The starting design is a nanobody against a phospholipid/glycerol acyltransferase domain-containing protein from Phycisphaerales, of which the sequence here may be a single domain.

Target: MSEQAPRRRGPIYFVIRNLCWFFNKITTRAVFLHADRLPIDGAYLIVANHQSFLDPPLIGCNITQRDITYLARSSLFNNPIFGGVLKRINVIPIRDEAGDIQAIRDIIARLKNGEAVLMFPEGARSFDGQMVPFRNGASLIIRRAKCPVIPVAVEGAFDAMPRTGKWIKPRSRTMVMFGHPIPFADLKGQDMNAKLQHEIESMRLALRTELRRRTGGRFPPKGPGDQVFGSASDSSAGSASSSG

Starting nanobody: QVQLVESGGGLVQAGGSLRLSCAASGRISSGNDIGWFRQAQGKEREFVATIELRNGTTYYTNSVKGRFTISRDDATNTVYLQMNSLKPEDTAIYYCAAFRTSLFFGAIDPDDDDYWGQGTQVTVSS

The predicted pose of the binder on its target:
């Protein structure tokens, strides 16, 4: 039996989550779909595509069943005021010098302690609105923790505040969709990253269509994010392909 | 303080080849990716290719797959973009960039932002 995640009821976590919710509703009129699908207990990994600095508050602000564990580089905690705020919103420092291996160990330990952890297996915000290939770290974590995965898709956030921008563009709209939990038994195998990426890409494209419907075609603008992403091969030869 | 310097741009006939170089000075950690973006006149900057410094894994935008190859000299922090079978639509300013990576909460610290070079012009004549 998996260990039950402790609920966190710190007042600062609650306040900041609600402030993020309000901010997202005001600035991008964020729409949240199916957050009720997240289990209230047990260990699981929340896996999302990454479009923007907006993504963690977009995803986290509508999760009310439990506190979610976030992990970030320890260097972000060097400022004691900012670091103190991060700790109060359940952001856990990880060692940057140890690279992805130590981060993977830390996440596995948190999952074995019954926590729900958010990660972005692309490892970087989108470059052009399309997804990038998932890094192997996500599959390693899932195989070692043997926990369920909650796929999450975010859309509109790249167009609202891309990596090249510093401010939220006016009249932007965002949507987040939480998928059905996927038990480990349905994920194990050689093609785990491809399965997860295909699921999230399908949800992402559905959200992109829905955003356009809600805005009469105005947002998001046409661009590379309209195209279906193919998965990259495991080789360094620079070929990417779709796989299901 | 990271500085990225591109070189190797120029004028080439369609079907020709060029190799761009990106020399990194300063400290770039193994947690970074290095890649290439391009910006054609009147268009937004678009992704071309990246290479993960940690393991050498490469990623390409669909329009350049099979024609462009990104590679790295492990000893010198120099990243190359070999561009073959060039087309007039490849005409753009090509920028080298370094990106910090994270599987988790995105970077909020300004020192974790992306670093960009000044760009090098590639012109492909028909």
């Amino acid at each position: 039996m998996s260990e039950q995640a402790p609920r966190r009821r710190g007042p600062i976590y609650f306040v900041i989550r609600n402030l993020c919710w309000f901010f997202n509703k005001i600035t991008t009129r964020a729409v949240f779909l199916h957050a009720d699908r997240l289990p209230i207990d047990g260990a699981y990994l929340i896996v999302a595509n990454h479009q923007s600095f907006l993504d963690p508050p977009l995803i986290g602000c509508n999760i009310t069943q439990r506190d979610i564990t976030y992990l970030a580089r320890s260097s972000l905690f060097n400022n004691p005021i900012f670091g103190g705020v991060l700790k109060r919103i359940n952001v856990i420092p990880i060692r940057d010098e140890a690279g992805d291996i130590q981060a993977i160990r830390d996440i596995i330990a948190r999952l074995k302690n019954g926590e729900a952890v958010l990660m972005f297996p692309e490892g970087a915000r989108s470059f052009d609105g399309q997804m990038v290939p998932f890094r192997n770290g996500a599959s390693l974590i899932i195989r070692r923790a043997k926990c369920p995965v909650i796929p999450v898709a975010v859309e509109g956030a790249f167009d609202a505040m891309p990596r090249t921008g510093k401010w939220i563009k006016p009249r932007s709209r965002t949507m987040v969709m939480f998928g059905h939990p996927i038990p480990f038994a349905d994920l194990k195998g050689q093609d785990m990253n491809a399965k997860l990426q295909h699921e999230i890409e399908s949800m992402r494209l559905a959200l992109r269509t829905e955003l356009r419907r809600r805005t009469g075609g105005r947002f998001p603008p046409k661009g590379p994010g309209d195209q279906v992403f193919g998965s990259a091969s495991d080789s360094s030869a620079g070929s990417a392909s779709s796989s299901g | 303080q990271v500085q990225l310097v591109e070189s190797g741009g120029g004028l080439v006939q369609a079907g020709g080849s060029l190799r761009l170089s990106c020399a990194a000075s300063g400290r770039i950690s193994s947690g970074n990716d290095i890649g290439w973006f391009r910006q054609a006149q009147g268009k937004e900057r678009e992704f071309v290719a990246t290479i993960e410094l940690r393991n050498g894994t490469t990623y390409y935008t669909n329009s350049v797959k099979g024609r462009f190859t990104i590679s790295r000299d492990d000893a010198t922090n120099t990243v190359y973009l070999q561009m073959n079978s060039l087309k007039p639509e490849d005409t753009a300013i090509y920028y080298c960039a370094a990106f910090r990576t994270s599987l988790f909460f995105g970077a909020i610290d300004p020192d974790d932002d992306d670093y960009w070079g000044q760009g090098t012009q590639v012109t492909v004549s028909s």

Numbering runs sequentially along each chain and follows no antibody scheme. Every structure and effect on binding here is a model's presumably sensible guess, computed rather than measured.

The nanobody reaches in with CDR3, laying L103 and F104 against a hydrophobic patch that includes the target's L71, I94, I107 and M119. Its F37, F47, T50 and F99 gather around the target's loop residue F127. Salt bridges join binder D33 and E52 to target R135, and binder D114 to target R163.

Q: What does D114N, near the end of CDR3, do?

A: It is predicted to be harmless, with no gain either, so the starting design remains the working design. The neutral amide gives up the salt bridge to target R163, while binder D109 finds one with target R73. That trade may explain why the lost charge is tolerated.

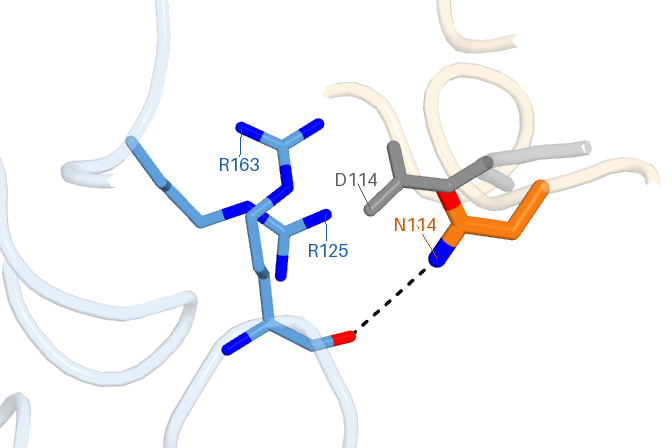
D114N beside target R125 and R163, with the old side chain gray, the new one orange and target residues blue. Each close-up shows one of several predicted models, with close polar atoms joined by dashes; the text follows the consensus of the predictions, so the two can differ.

Q: How does S102A, in CDR3, fare?

A: Computed binding stays about level, and the mutation is set aside. Serine's backbone hydrogen bond with target G123 fades to a glancing contact with alanine. Since that bond never used the hydroxyl, this side chain seems to contribute little.

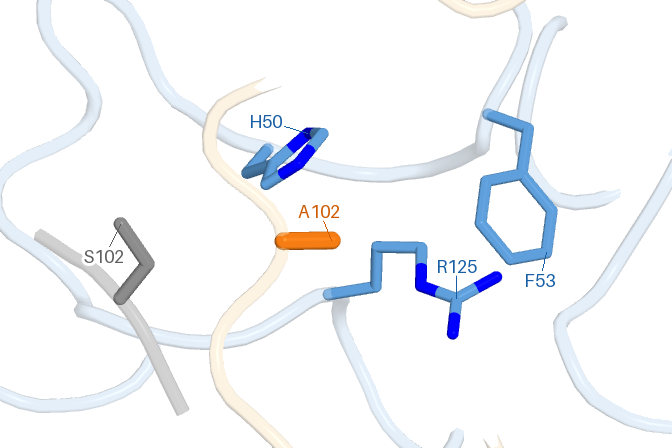
S102A with target H50, F53 and R125, the old binder laid onto the new pose.

Q: What follows from F105G+I108P, both in CDR3?

A: The pair outperforms the start in silico and becomes the working design. F105 only grazed target P56, L71 and F120, and glycine just brushes H50 and F120. Position 108 lightly touches target F53 and L76 before and after. The pose shifts, bringing binder L103 onto target I104 and binder F104 onto target A72, though F104 leaves I107 and M119. Shedding bulk and changing the backbone's flexibility may help the loop settle, but neither mutation can be credited alone.

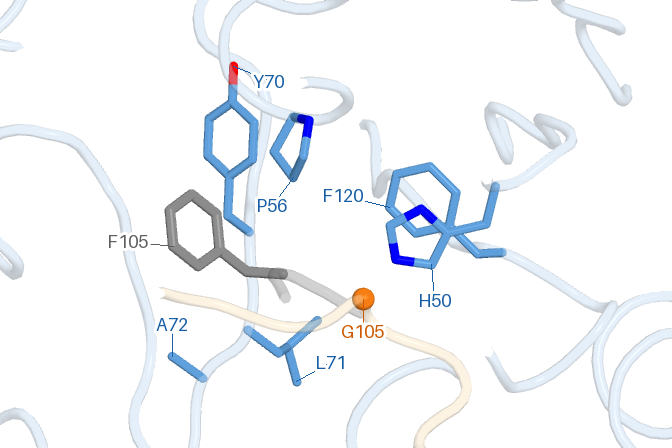
F105G among target H50, P56, L71, A72 and F120.

Q: What about T57L+A107L, in CDR2 and CDR3?

A: Predicted binding hardly changes, so neither is kept. Position 57 loses its faint contact with target S235. A107 only skimmed target F53 and L76, whereas leucine packs against A72 and V91. In the shifted pose, however, binder F104 leaves target A72 and binder L103 leaves target P121, so the packing looks redistributed more than increased.

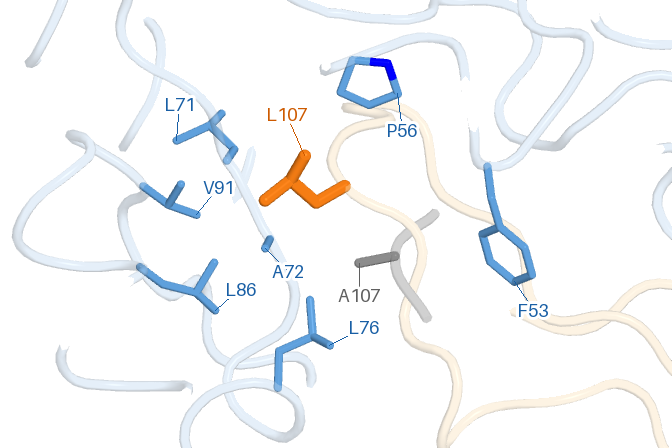
A107L with target F53, L71, A72, L76 and V91.

Q: Where does D33Y, in CDR1, take the design?

A: It is expected to be a stronger binder, and Y33 joins the working design. Aspartate formed a salt bridge with target R135; tyrosine instead lies against A124 and F127, and binder Y59 also reaches F127. This single mutation suggests that covering the target's aromatic ring is worth more here than pairing with its arginine.

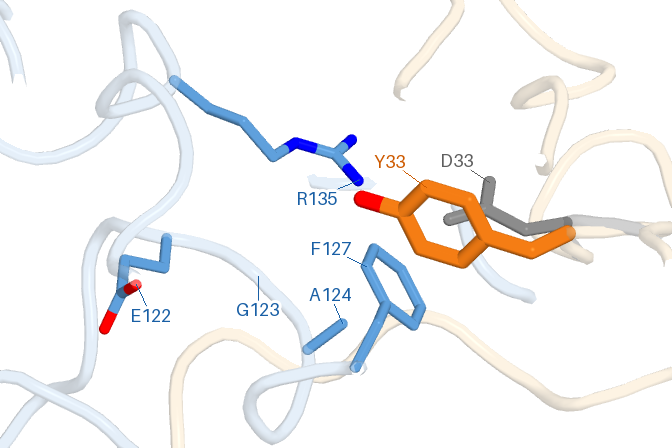
D33Y with target A124, F127 and R135.

Q: What comes of S102F+G106P, in CDR3?

A: Computed binding goes down, and both are discarded. F102 keeps serine's backbone bond to target G123 and adds packing on A72, R73 and I94. Position 106 stays marginal, grazing target F53 and P56 as glycine, then H50, P56 and L71 as proline. The pose moves, and binder L103 loses both its packing on target M119 and its backbone bond to F120. Either the large ring or the rigid proline might have displaced the loop.

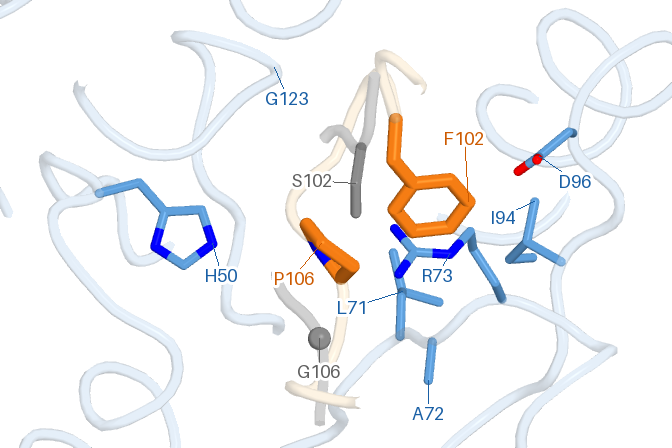
S102F+G106P with target H50, L71, A72, R73, I94 and G123.

Q: How does the design respond to F99Q+R100K, early in CDR3?

A: It is predicted to bind more weakly, so the working design stands. Lysine trades arginine's awkward closeness to target R73 for a salt bridge with D96, which looks attractive. But where F99 packed on target F127 and R163, glutamine holds only R163. As the pose shifts, binder Y59 also leaves F127 and binder W116 leaves target T164. Uncovering F127 is a plausible cost, though the mutations were not separated.

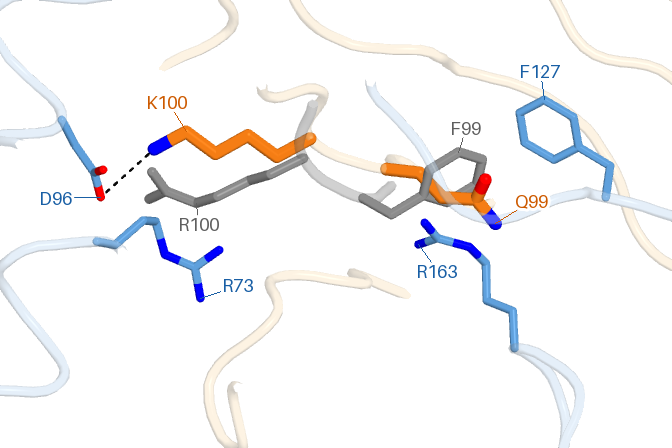
F99Q+R100K with target R73, D96, F127 and R163.

Q: What is the effect of G31S, in CDR1?

A: The prediction is essentially unchanged, and glycine stays. Neither residue makes a lasting contact with the target, so the small added side chain apparently has nothing to engage.

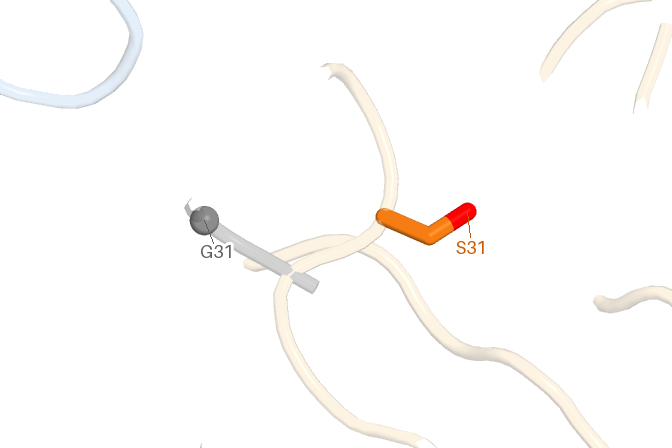
G31S, the old binder laid onto the new pose, with no target residue near enough to draw.

Q: And T101V+F104V, two valines in CDR3?

A: Together they are predicted to be helpful and are carried forward. T101 touched target R135 and made a backbone hydrogen bond to R73; V101 packs on G123, A124 and R135. F104 lay against target L71, A72, R73, I94 and A103, while V104 keeps L71 and reaches I104, I107, M119 and G137. In the new pose, binder G105 takes over the backbone bond to target F120 from L103, which now bonds to target D100. Compact hydrophobic side chains may let the loop seat better between strand and helix, although the credit belongs to the pair.

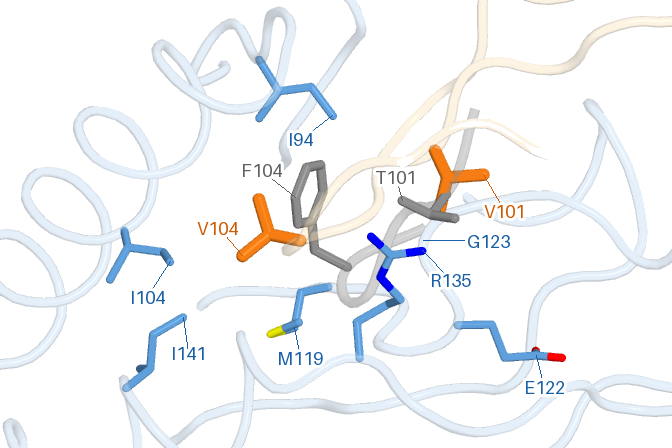
T101V+F104V with target I94, I104, M119, G123 and R135, the old binder laid onto the new pose.

Q: What happens with Y59F, in CDR2?

A: This step is neutral in silico and is not adopted. Both rings rest on target P133, so the hydroxyl appears dispensable.

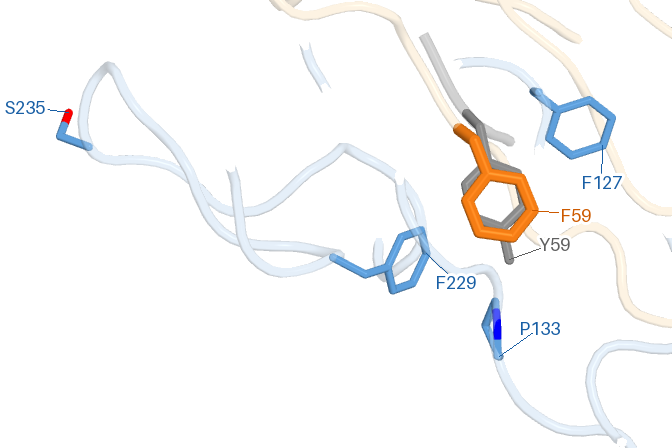
Y59F with target F127, P133, F229 and S235.

Q: How does G105Y+P108I, in CDR3, turn out?

A: It underperforms badly in silico and is dropped. Tyrosine packs on target H50, F120, G123 and A124, but glycine's backbone bond to F120 is gone. Proline sat against target H50, F53 and R125; isoleucine keeps F53, moves to L76 and V91, and bonds through its backbone to L71. The pose shifts, and binder V104 loses target L71 and M119. Added bulk seems to pry the loop from its seat, consistent with the earlier gain from glycine and proline together.

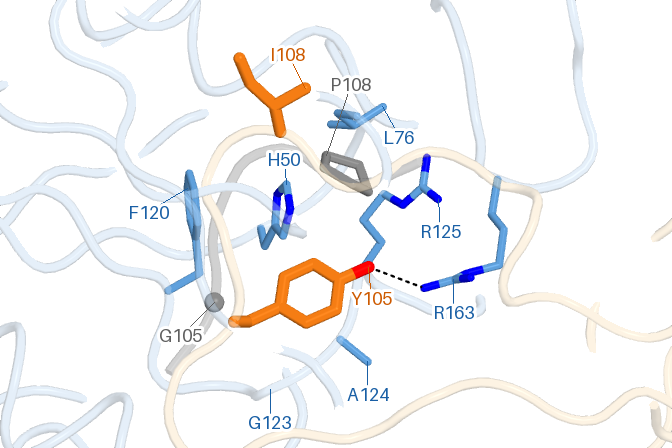
G105Y+P108I with target H50, L76, F120, G123, A124 and R125.

Q: What does Y59S+S102Q, in CDR2 and CDR3, bring?

A: Binding is expected to be much the same, so the working design is unchanged. S59 lets go of target P133, while Q102 keeps the backbone bond to target G123 and adds packing on R73 and I94. Either these changes offset each other or neither matters much.

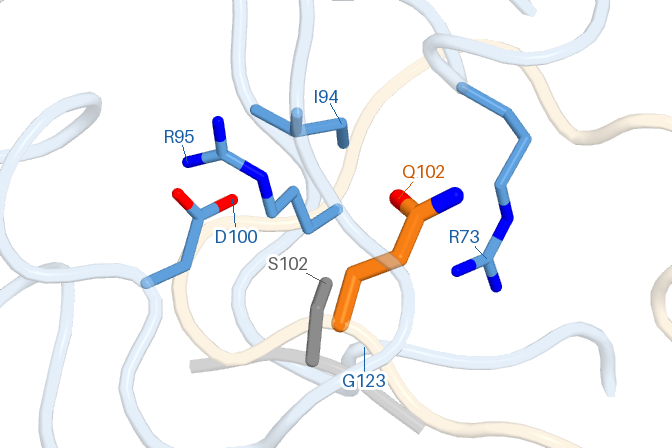
S102Q with target R73, I94, D100 and G123.

Q: What is the result of Y33D+P108L, in CDR1 and CDR3?

A: This is expected to be a far weaker binder, and it is not kept. D33 regains its salt bridge to target R135 at the expense of F127, undoing a mutation that helped on its own. L108 leaves proline's site on target H50, F53 and R125 for P56, A72 and a backbone bond with L71. The pose shifts, and binder A107 loses its packing on target A72 and its backbone bond to R73. Both mutations may contribute.

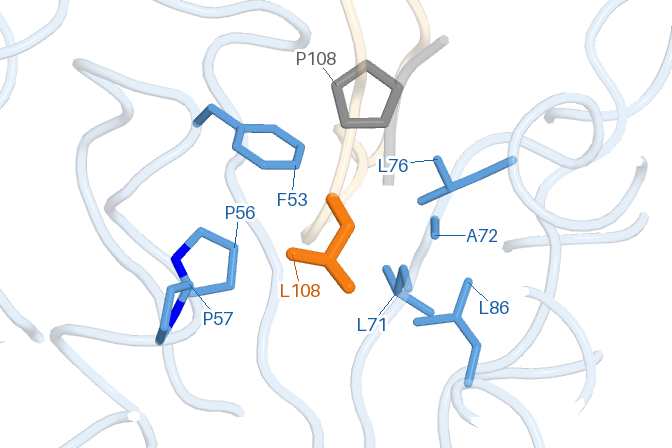
P108L with target F53, P56, L71, A72 and L76, the old binder laid onto the new pose.

Q: What do we get from Y33P+S102V, in CDR1 and CDR3?

A: Computed binding falls steeply, and the pair is rejected. P33 still touches target F127 as tyrosine did, and V102 keeps the backbone bond to target G123 while also packing on it. Binder V101 slips off target A124, but the contacts do not explain so large a drop. Proline might distort CDR1, or branched valine might strain CDR3.

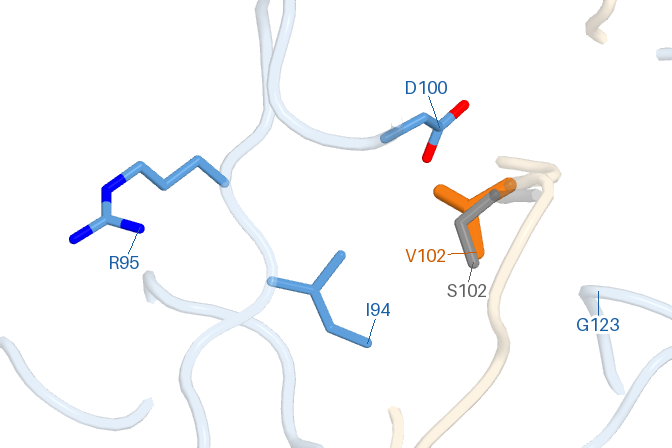
S102V with target I94, R95, D100 and G123.

Q: How about S30Y+F99M, in CDR1 and CDR3?

A: The pair is predicted to be harmless but no improvement, and is left out. Position 30 has no stable target contact with either residue. Despite a shift in pose, methionine preserves phenylalanine's packing on target F127 and R163. Since glutamine lost F127, position 99 may need a sizeable hydrophobic side chain, not necessarily a ring.

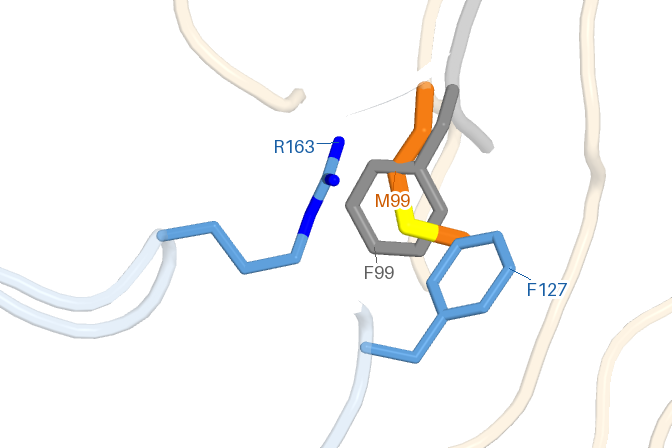
F99M with target F127 and R163.

Q: Where does G31N+D113Y, in CDR1 and CDR3, lead?

A: The variant is predicted to bind much more weakly and is discarded. Position 31 remains peripheral, brushing target G99 instead of E97 and R135. D113 packed on target R73 and formed a salt bridge with it, whereas tyrosine turns to F53. The pose shifts and binder V104 leaves target I107, but that also happened with the harmless S30Y+F99M. The lost salt bridge is therefore the likelier cause, though asparagine is not ruled out.

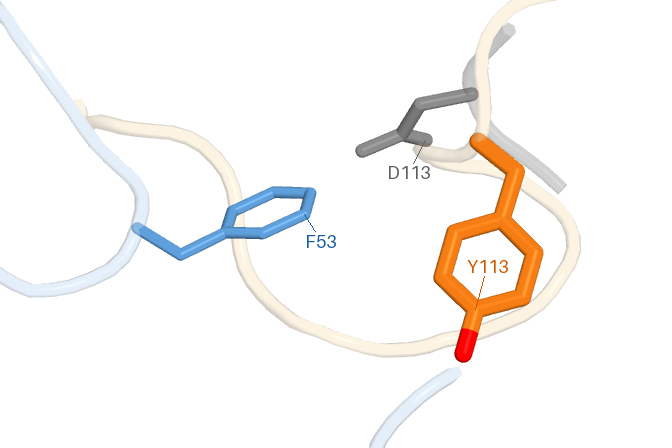
D113Y with target F53, the old binder laid onto the new pose.

The best design overall carries D33Y+T101V+F104V+F105G+I108P. It far outperforms the start in silico, and its interface is predicted with confidence.

Final nanobody: QVQLVESGGGLVQAGGSLRLSCAASGRISSGNYIGWFRQAQGKEREFVATIELRNGTTYYTNSVKGRFTISRDDATNTVYLQMNSLKPEDTAIYYCAAFRVSLVGGAPDPDDDDYWGQGTQVTVSS

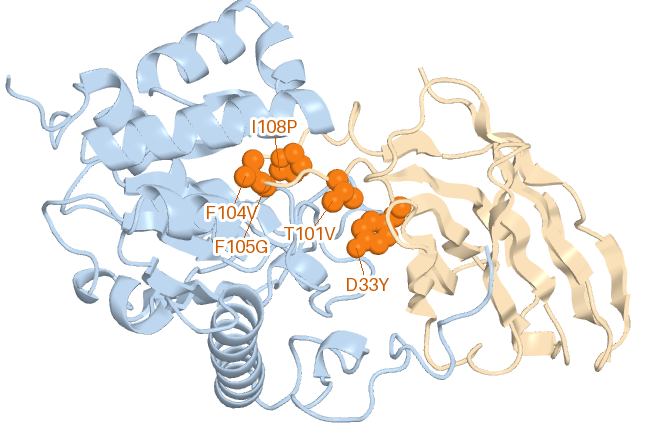
The final complex, with the target pale blue, the binder pale orange and side chains that differ from the start as orange spheres.

The predictions favor a compact CDR3 that fits closely along this target. That means valine at binder 101 against target G123 and A124, and valine at binder 104 among target L71, I104, I107 and M119. Glycine at binder 105 bonds through its backbone to target F120, and proline at binder 108 rests on target H50, F53 and R125. These four were gained in pairs, so their individual worth is uncertain.

Target F127 appears to want hydrophobic cover, from tyrosine at binder 33 and phenylalanine or methionine at binder 99, supported by framework F47. Acidic binder residues complement the surrounding arginines: E52 meets R135, D112 and D113 meet R73, and D114 meets R125 and R163. D113 looks worth keeping, while D114 was dispensable in the starting pose. Binder positions 30, 31 and 59 offered no predicted gain.

The models argue against bulk at binder 105 and 108, aspartate at 33 and, less certainly, proline at 33 or 106 and a polar residue at 99. Extra side-chain packing is a poor bargain when it costs CDR3 its backbone hydrogen bonds to the target.